# Fitting a minibinder to molybdenum cofactor guanylyltransferase

A tryptophan on a surface loop marks this site on molybdenum cofactor guanylyltransferase from Marinomonas. Beside it, helices present a mixture of nonpolar and charged side chains. The binder has 63 residues, arranged as an N-terminal loop and two helices.

Target sequence: MSDKFDVTALVLAGGEAQRMGGVDKGLQLYAGRTLIEIMMALVKPVSQQQFISANRSLVVYQTLSNTVVTDVAPWQGIGPLGGLFAILDRLTTSHLLLLPCDTPRFSAEALKCLLQAAEQAPELIHFIETESGPQPLHAVLPVAALKQSLPIFLAQTEHFGVMSFYKQIGRQAVYWEHDEELVNINYLDQLAP

Starting binder: SIDEDLLSGEQKAALEASRRGLRAQVRERFKVLQAQVKAEGGVSPGELLRRFKREVAKVAASR

In silico complex, binder last:
Amino acid sequence: MSDKFDVTALVLAGGEAQRMGGVDKGLQLYAGRTLIEIMMALVKPVSQQQFISANRSLVVYQTLSNTVVTDVAPWQGIGPLGGLFAILDRLTTSHLLLLPCDTPRFSAEALKCLLQAAEQAPELIHFIETESGPQPLHAVLPVAALKQSLPIFLAQTEHFGVMSFYKQIGRQAVYWEHDEELVNINYLDQLAP
Amino acid sequence: SIDEDLLSGEQKAALEASRRGLRAQVRERFKVLQAQVKAEGGVSPGELLRRFKREVAKVAASR
């Protein structure tokens, strides 16, 4: 087997951070485009395949991608690890790129830095860290280790923390100096007058 | 999911309790699987996933 480095992208369209009014986060607009469209355009040049993880508005997301996945029972509503479990048997690349949809300023340069770090130490999980702290949902995960470790983690706990799971595989922070690129869309709304 | 958005607080609590019960059943079956895999000297990541998904499906079908 060659030691190639290739990537499947998983973009998380929504989560428990939904606000009053029921607006699906991935469908919110930033600069005239939905958050999910922005993030899918970001990951497409660097990935072999792209998945959207969504548990709401599935018909809408399906018009944007043929590869929409939903959480599967009994790991529905447990956070991002449920979405990861749902795609495990579809992963054919060496690595998975995980991104949320709610950081529309995340740059191609930051993404390249993250991917380069993962290529240099491919057995470890790599995630972005900035002055504001770790960003565990901006991450690159080795697929073989994910397949081996995630079922064990999910079967042994009721605490589905992403960083706790990363600890089992081995993880390394990738420092990114431009903290403003990791600003959540909800925070941008709060800063707008 | 969309269906869950229409549930009352009591209905959501009942759904979560049901899911916790299913996870407990999966956890017990996974303990047996782990022992089997260890006795075999391990299996590939893909094989472990296939076996684990079969155990999850058995729990779902037993409802």

All structures and outcomes here are computed, and none has been tested by experiment. Each variant is made from, and compared with, the best design so far, called the parent.

## 1. D5N

D5N leaves predicted affinity about the same. Asp5, in the binder's loop, forms a salt bridge with target Arg56, whereas neutral Asn5 only grazes target Glu16 and Arg56. The ion pair seems to contribute little, and the parent is retained.

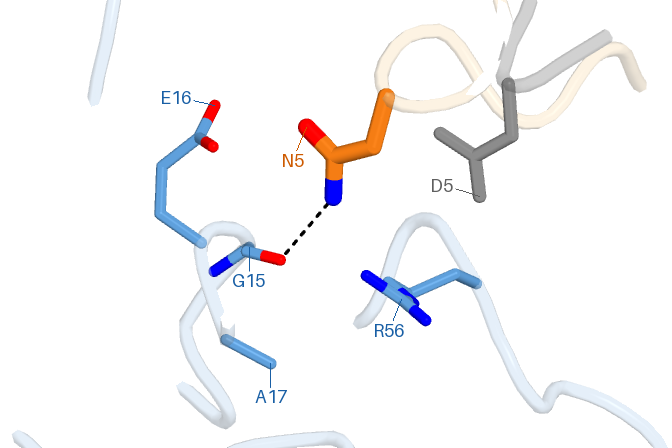
D5N near target Glu16 and Arg56, with the old side chain in gray, the new one in orange and target residues in blue. Only one of the repeated predictions is pictured each time, with dashes for its possible hydrogen bonds; the description keeps to bonds found in a majority of the models.

## 2. K53M

With K53M, predicted affinity is higher. On binder helix 2, Lys53 pairs with target Asp89; Met53 gives up that salt bridge and lies against target Phe85 and Pro151. The new packing may help, although this does not establish that the position must be nonpolar. K53M is carried forward.

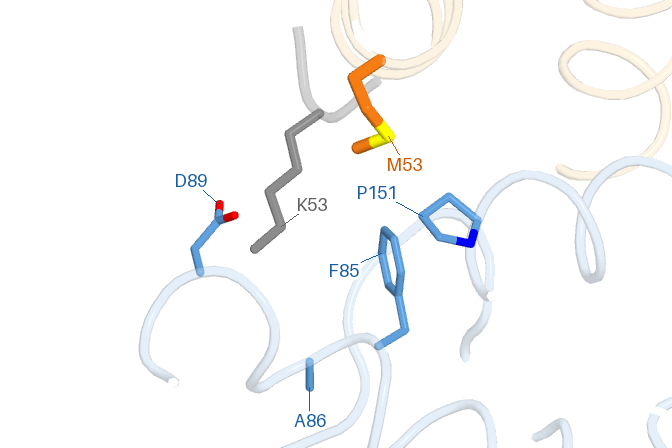
K53M with target Phe85, Asp89 and Pro151.

## 3. A60L

A60L raises predicted affinity. Ala60, late in binder helix 2, makes no lasting contact, but Leu60 reaches target Ala73, probably burying more nonpolar surface. Binder Arg19 and Arg27 also gain hydrogen bonds to the target, at Gln76 and the Ala155 backbone respectively. This variant becomes the parent.

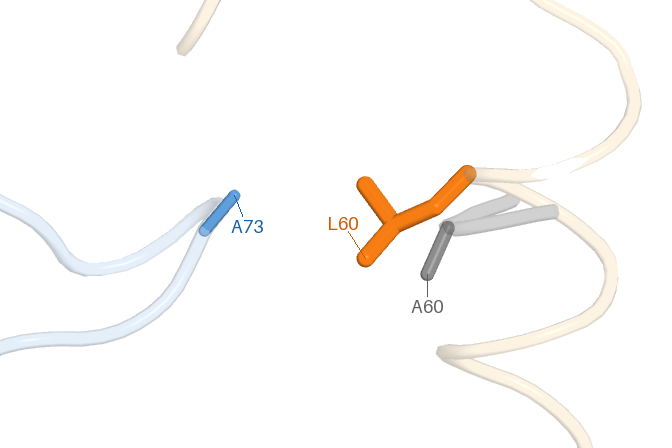
A60L beside target Ala73.

## 4. F30A and G46D

Together, F30A and G46D give much higher predicted affinity. On binder helix 1, Ala30 surrenders most of the contact that Phe30 makes with target Pro151, Ile152 and Ala155. Nearby binder Gln34 now meets target Ile152 and hydrogen-bonds to Gln156. On helix 2, Asp46 forms a salt bridge with target Lys147, which Gly46 hardly reaches.

The gain could reflect the new charge pair, the space vacated by the ring, or both. Neither mutation is tested alone, and both are kept.

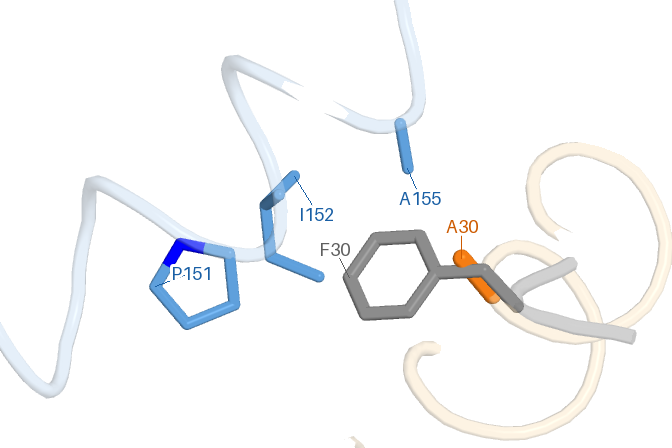
F30A with target Pro151, Ile152 and Ala155.

## 5. D5Y

Predicted affinity holds steady with D5Y. Binder Tyr5 rests against target Arg56 in place of the aspartate's salt bridge, an apparently even trade. The parent stands.

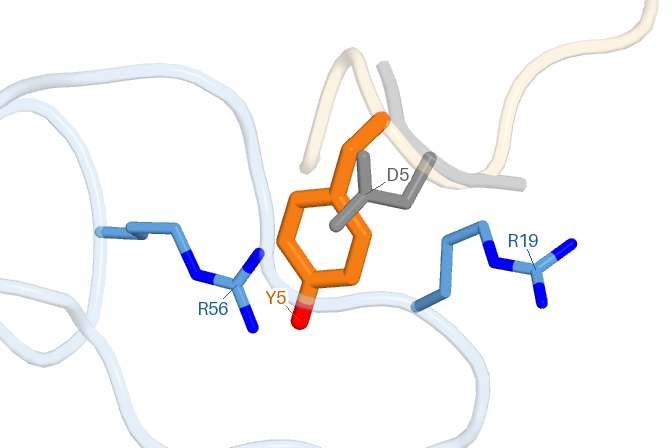
D5Y near target Arg19 and Arg56.

## 6. R23V and L60Y

Combining R23V with L60Y makes predicted affinity much lower. Arg23, on binder helix 1, packs against target Pro74, Trp75 and Phe160, hydrogen-bonds to the Pro74 backbone and pairs with Glu158. Short, uncharged Val23 retains only the Pro74 packing. Binder Tyr60 still meets target Ala73 and adds Pro74, while binder Asp5 and Arg19 lose their partners.

Loss of the Arg23 network is the likelier cause, but the two mutations are not separated. Neither is kept.

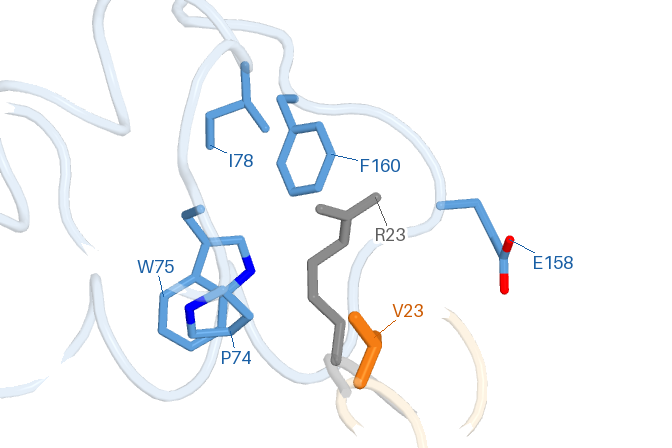
R23V with target Pro74, Trp75, Glu158 and Phe160.

## 7. F52Y

F52Y sharply lowers predicted affinity. On binder helix 2, either ring sits among target Trp75, Phe85, Pro151 and Ala155. Tyr52 adds a hydrogen bond to the target's Pro151 backbone, while binder Gln34 loses its bond to target Gln156. Burying a hydroxyl in this nonpolar pocket may cost more than the new bond repays. Phe52 stays.

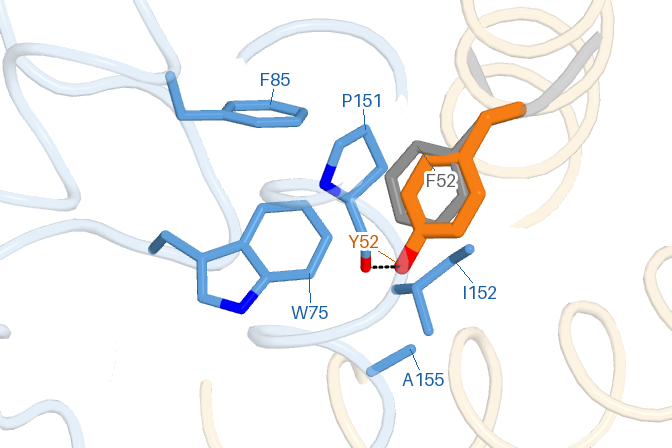
F52Y among target Trp75, Phe85, Pro151 and Ala155.

## 8. L48Y and L49K

The variant carrying L48Y and L49K has far lower predicted affinity. On binder helix 2, Leu49 contacts target Leu88, Asp89 and Lys147, but Lys49 meets only Gln148. Binder position 48 shifts from target Gln148 to Ile152, and binder Gln34 loses its hold on Ile152 and Gln156.

A charge may suit the Leu49 site poorly, or the tyrosine may crowd out Gln34. Both mutations are set aside.

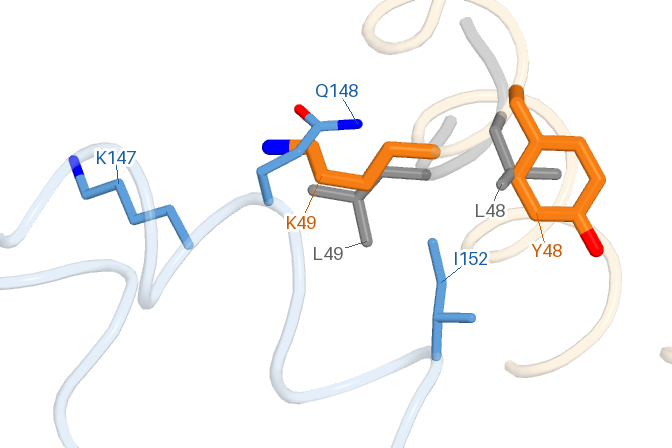
L48Y and L49K near target Lys147, Gln148 and Ile152, with the old binder superimposed on the new pose.

## 9. M53R

M53R makes no appreciable difference to predicted affinity. Binder Arg53 exchanges methionine's contact with target Phe85 for packing and a salt bridge at Asp89. Lysine also pairs with that aspartate, so the contacts do not fully explain why arginine matches methionine and lysine does not. Met53 remains.

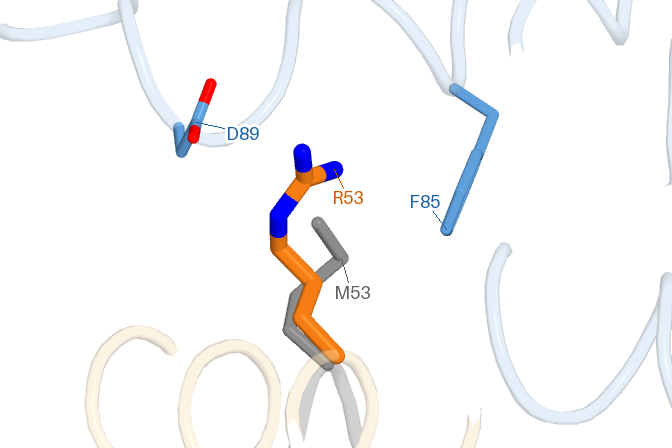
M53R with target Phe85 and Asp89.

## 10. L49R

Predicted affinity is much lower with L49R. Binder Arg49 abandons target Leu88 and Asp89 and only brushes Lys147. Other contacts shift too, and the salt bridge from binder Arg23 to target Glu158 disappears.

As with Lys49, the likely problem is the replacement of nonpolar packing by a positive charge near a target lysine. The parent keeps Leu49.

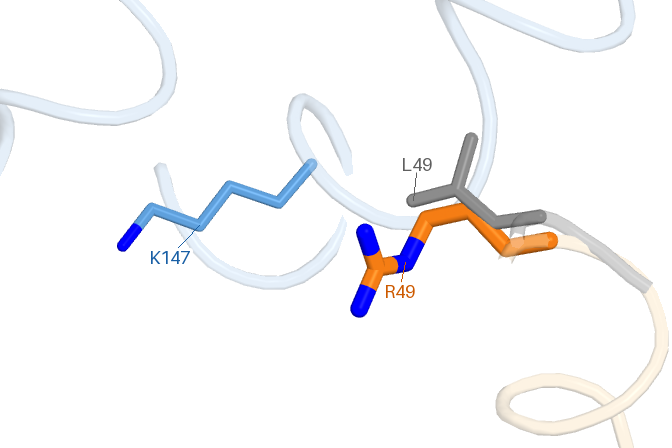
L49R near target Lys147, with the old binder superimposed on the new pose.

## 11. S18D and L22A

Pairing S18D with L22A leaves predicted affinity essentially unchanged. On binder helix 1, neither Ser18 nor Asp18 steadily engages the target, and Ala22 still reaches target Pro74. The bulk of Leu22 appears dispensable in this combination. Neither mutation is adopted.

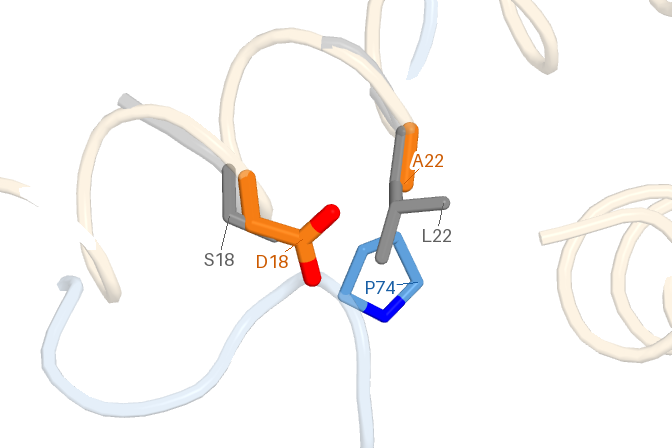
S18D and L22A with target Pro74.

## 12. M53L

The M53L variant matches the parent in predicted affinity. Binder Leu53 preserves contact with target Phe85 and also touches Asp89. These similarly sized nonpolar side chains seem interchangeable here, and methionine is retained.

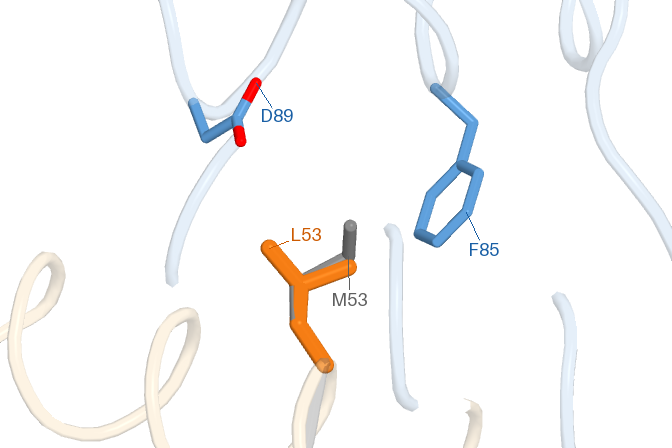
M53L beside target Phe85 and Asp89.

## 13. V56W

After V56W, predicted affinity is about level. Val56, on binder helix 2, leans on target Trp75. Trp56 keeps that contact, adds target Val72 and Phe85, and hydrogen-bonds to the Ala73 backbone. Why this brings no gain is unclear from the contacts. Val56 stays.

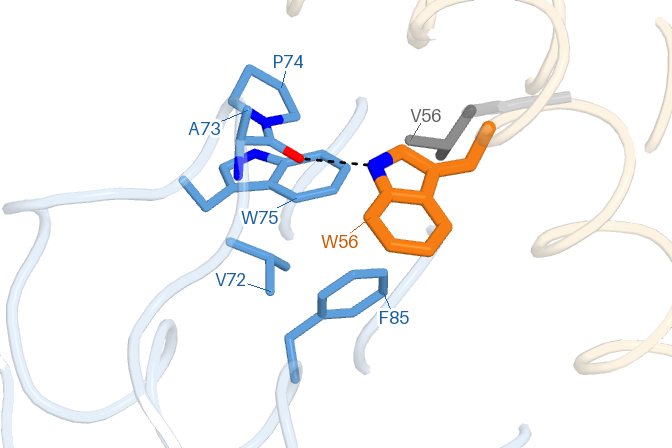
V56W with target Val72, Ala73, Trp75 and Phe85.

## 14. R20H

R20H has little effect on predicted affinity. Arg20, on binder helix 1, forms a salt bridge with target Glu158, whereas His20 simply rests against it. Binder Arg23 and Arg27 also pair with that glutamate, perhaps making Arg20 redundant. The parent is unchanged.

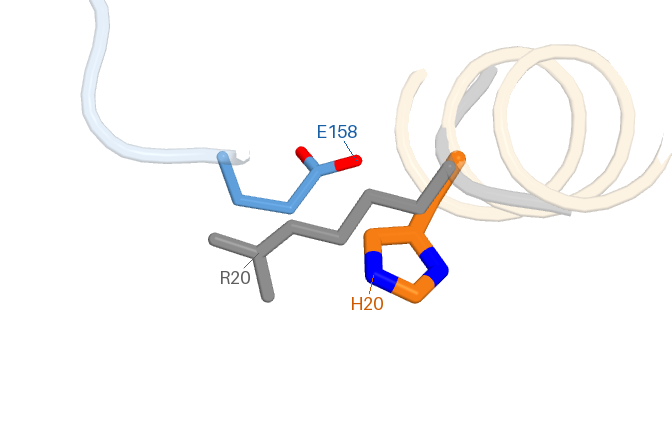
R20H beside target Glu158.

## 15. D5N

Made in the current parent, D5N again yields similar predicted affinity. Binder Asn5 loses the salt bridge and scarcely reaches target Arg56, as in the starting background. Asp5 is retained.

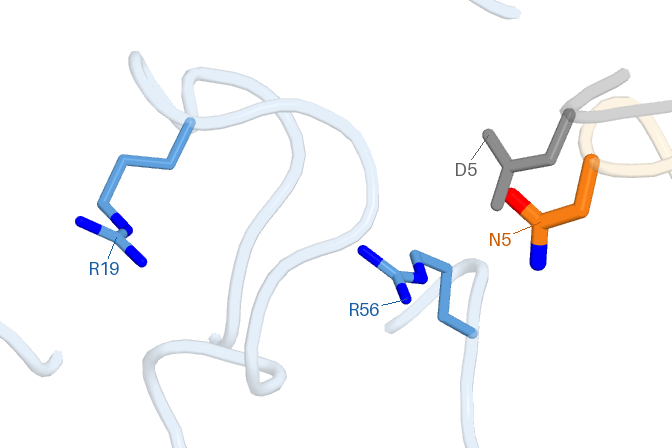
D5N near target Arg19 and Arg56.

## 16. D5Y and M53R

With both D5Y and M53R, predicted affinity stays close to the parent's. Binder Tyr5 trades a salt bridge for packing at target Arg56, and binder Arg53 leaves target Phe85 to pair with Asp89. Each behaves as it does alone, and neither is carried forward.

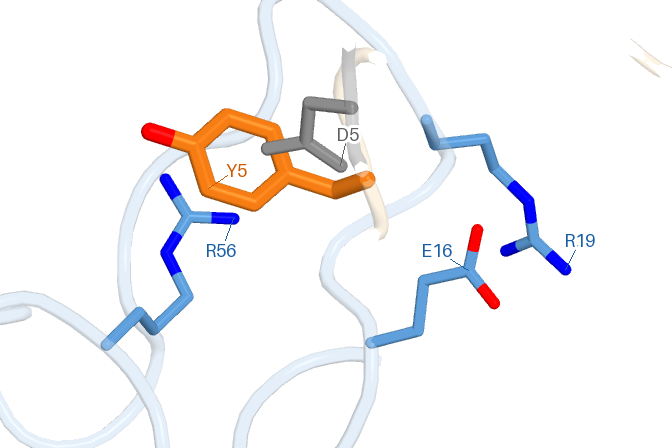
D5Y with target Glu16, Arg19 and Arg56.

## 17. D5E and M53L

D5E plus M53L produces no clear shift in predicted affinity. Binder Glu5 keeps the negative charge but loses the salt bridge to target Arg56, while binder Leu53 contacts target Asp89 as well as Phe85. Both positions again appear tolerant, and the parent stands.

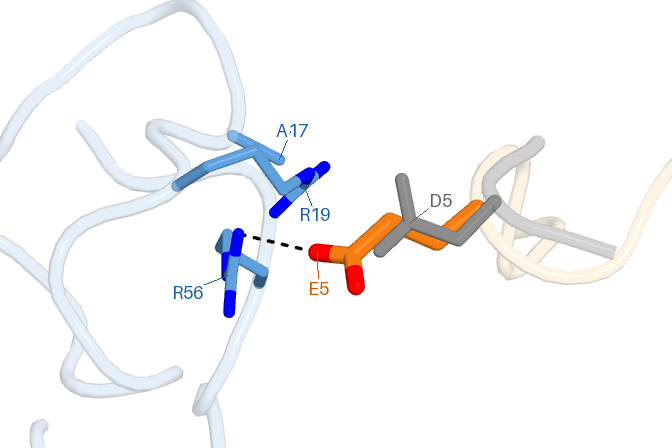
D5E near target Ala17, Arg19 and Arg56.

## The final design

The best design is variant 4, which carries F30A, G46D, K53M and A60L. Its predicted affinity is much higher than that of the starting binder, and its interface is modelled with confidence.

Final binder: SIDEDLLSGEQKAALEASRRGLRAQVRERAKVLQAQVKAEGGVSPDELLRRFMREVAKVLASR

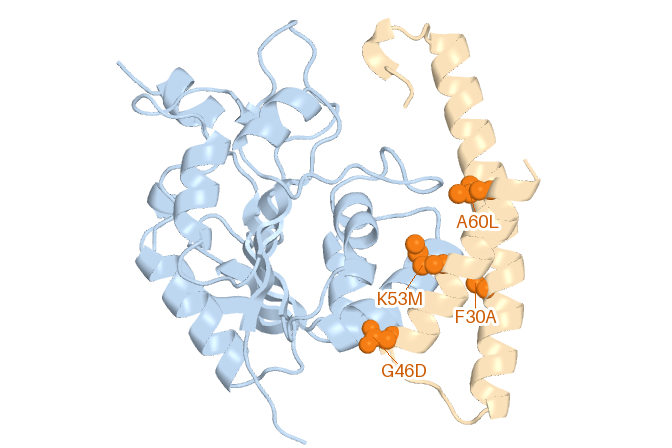
The final complex, with the target in pale blue, the binder in pale orange and side chains that differ from the start as orange spheres.

## What this target wants from a binder

The predictions favor a nonpolar core on binder helix 2: phenylalanine at 52 in the pocket beside target Trp75, leucine at 49 against target Leu88, and leucine at 60 reaching target Ala73.

Around that core, they favor binder Arg23, whose long, charged side chain links the target's Pro74 loop to Glu158, although its replacement is tested only alongside L60Y. A small residue at binder position 30 and an aspartate at 46, facing target Lys147, are favored as a pair.

Binder position 53 accepts methionine, leucine or arginine, with lysine less favored. Positions 5, 18, 20, 22 and 56 tolerate the mutations tried, so an extra contact or salt bridge need not raise predicted affinity. The changes to avoid are a hydroxyl on the ring at 52, a positive charge at 49, and the combination of R23V with L60Y.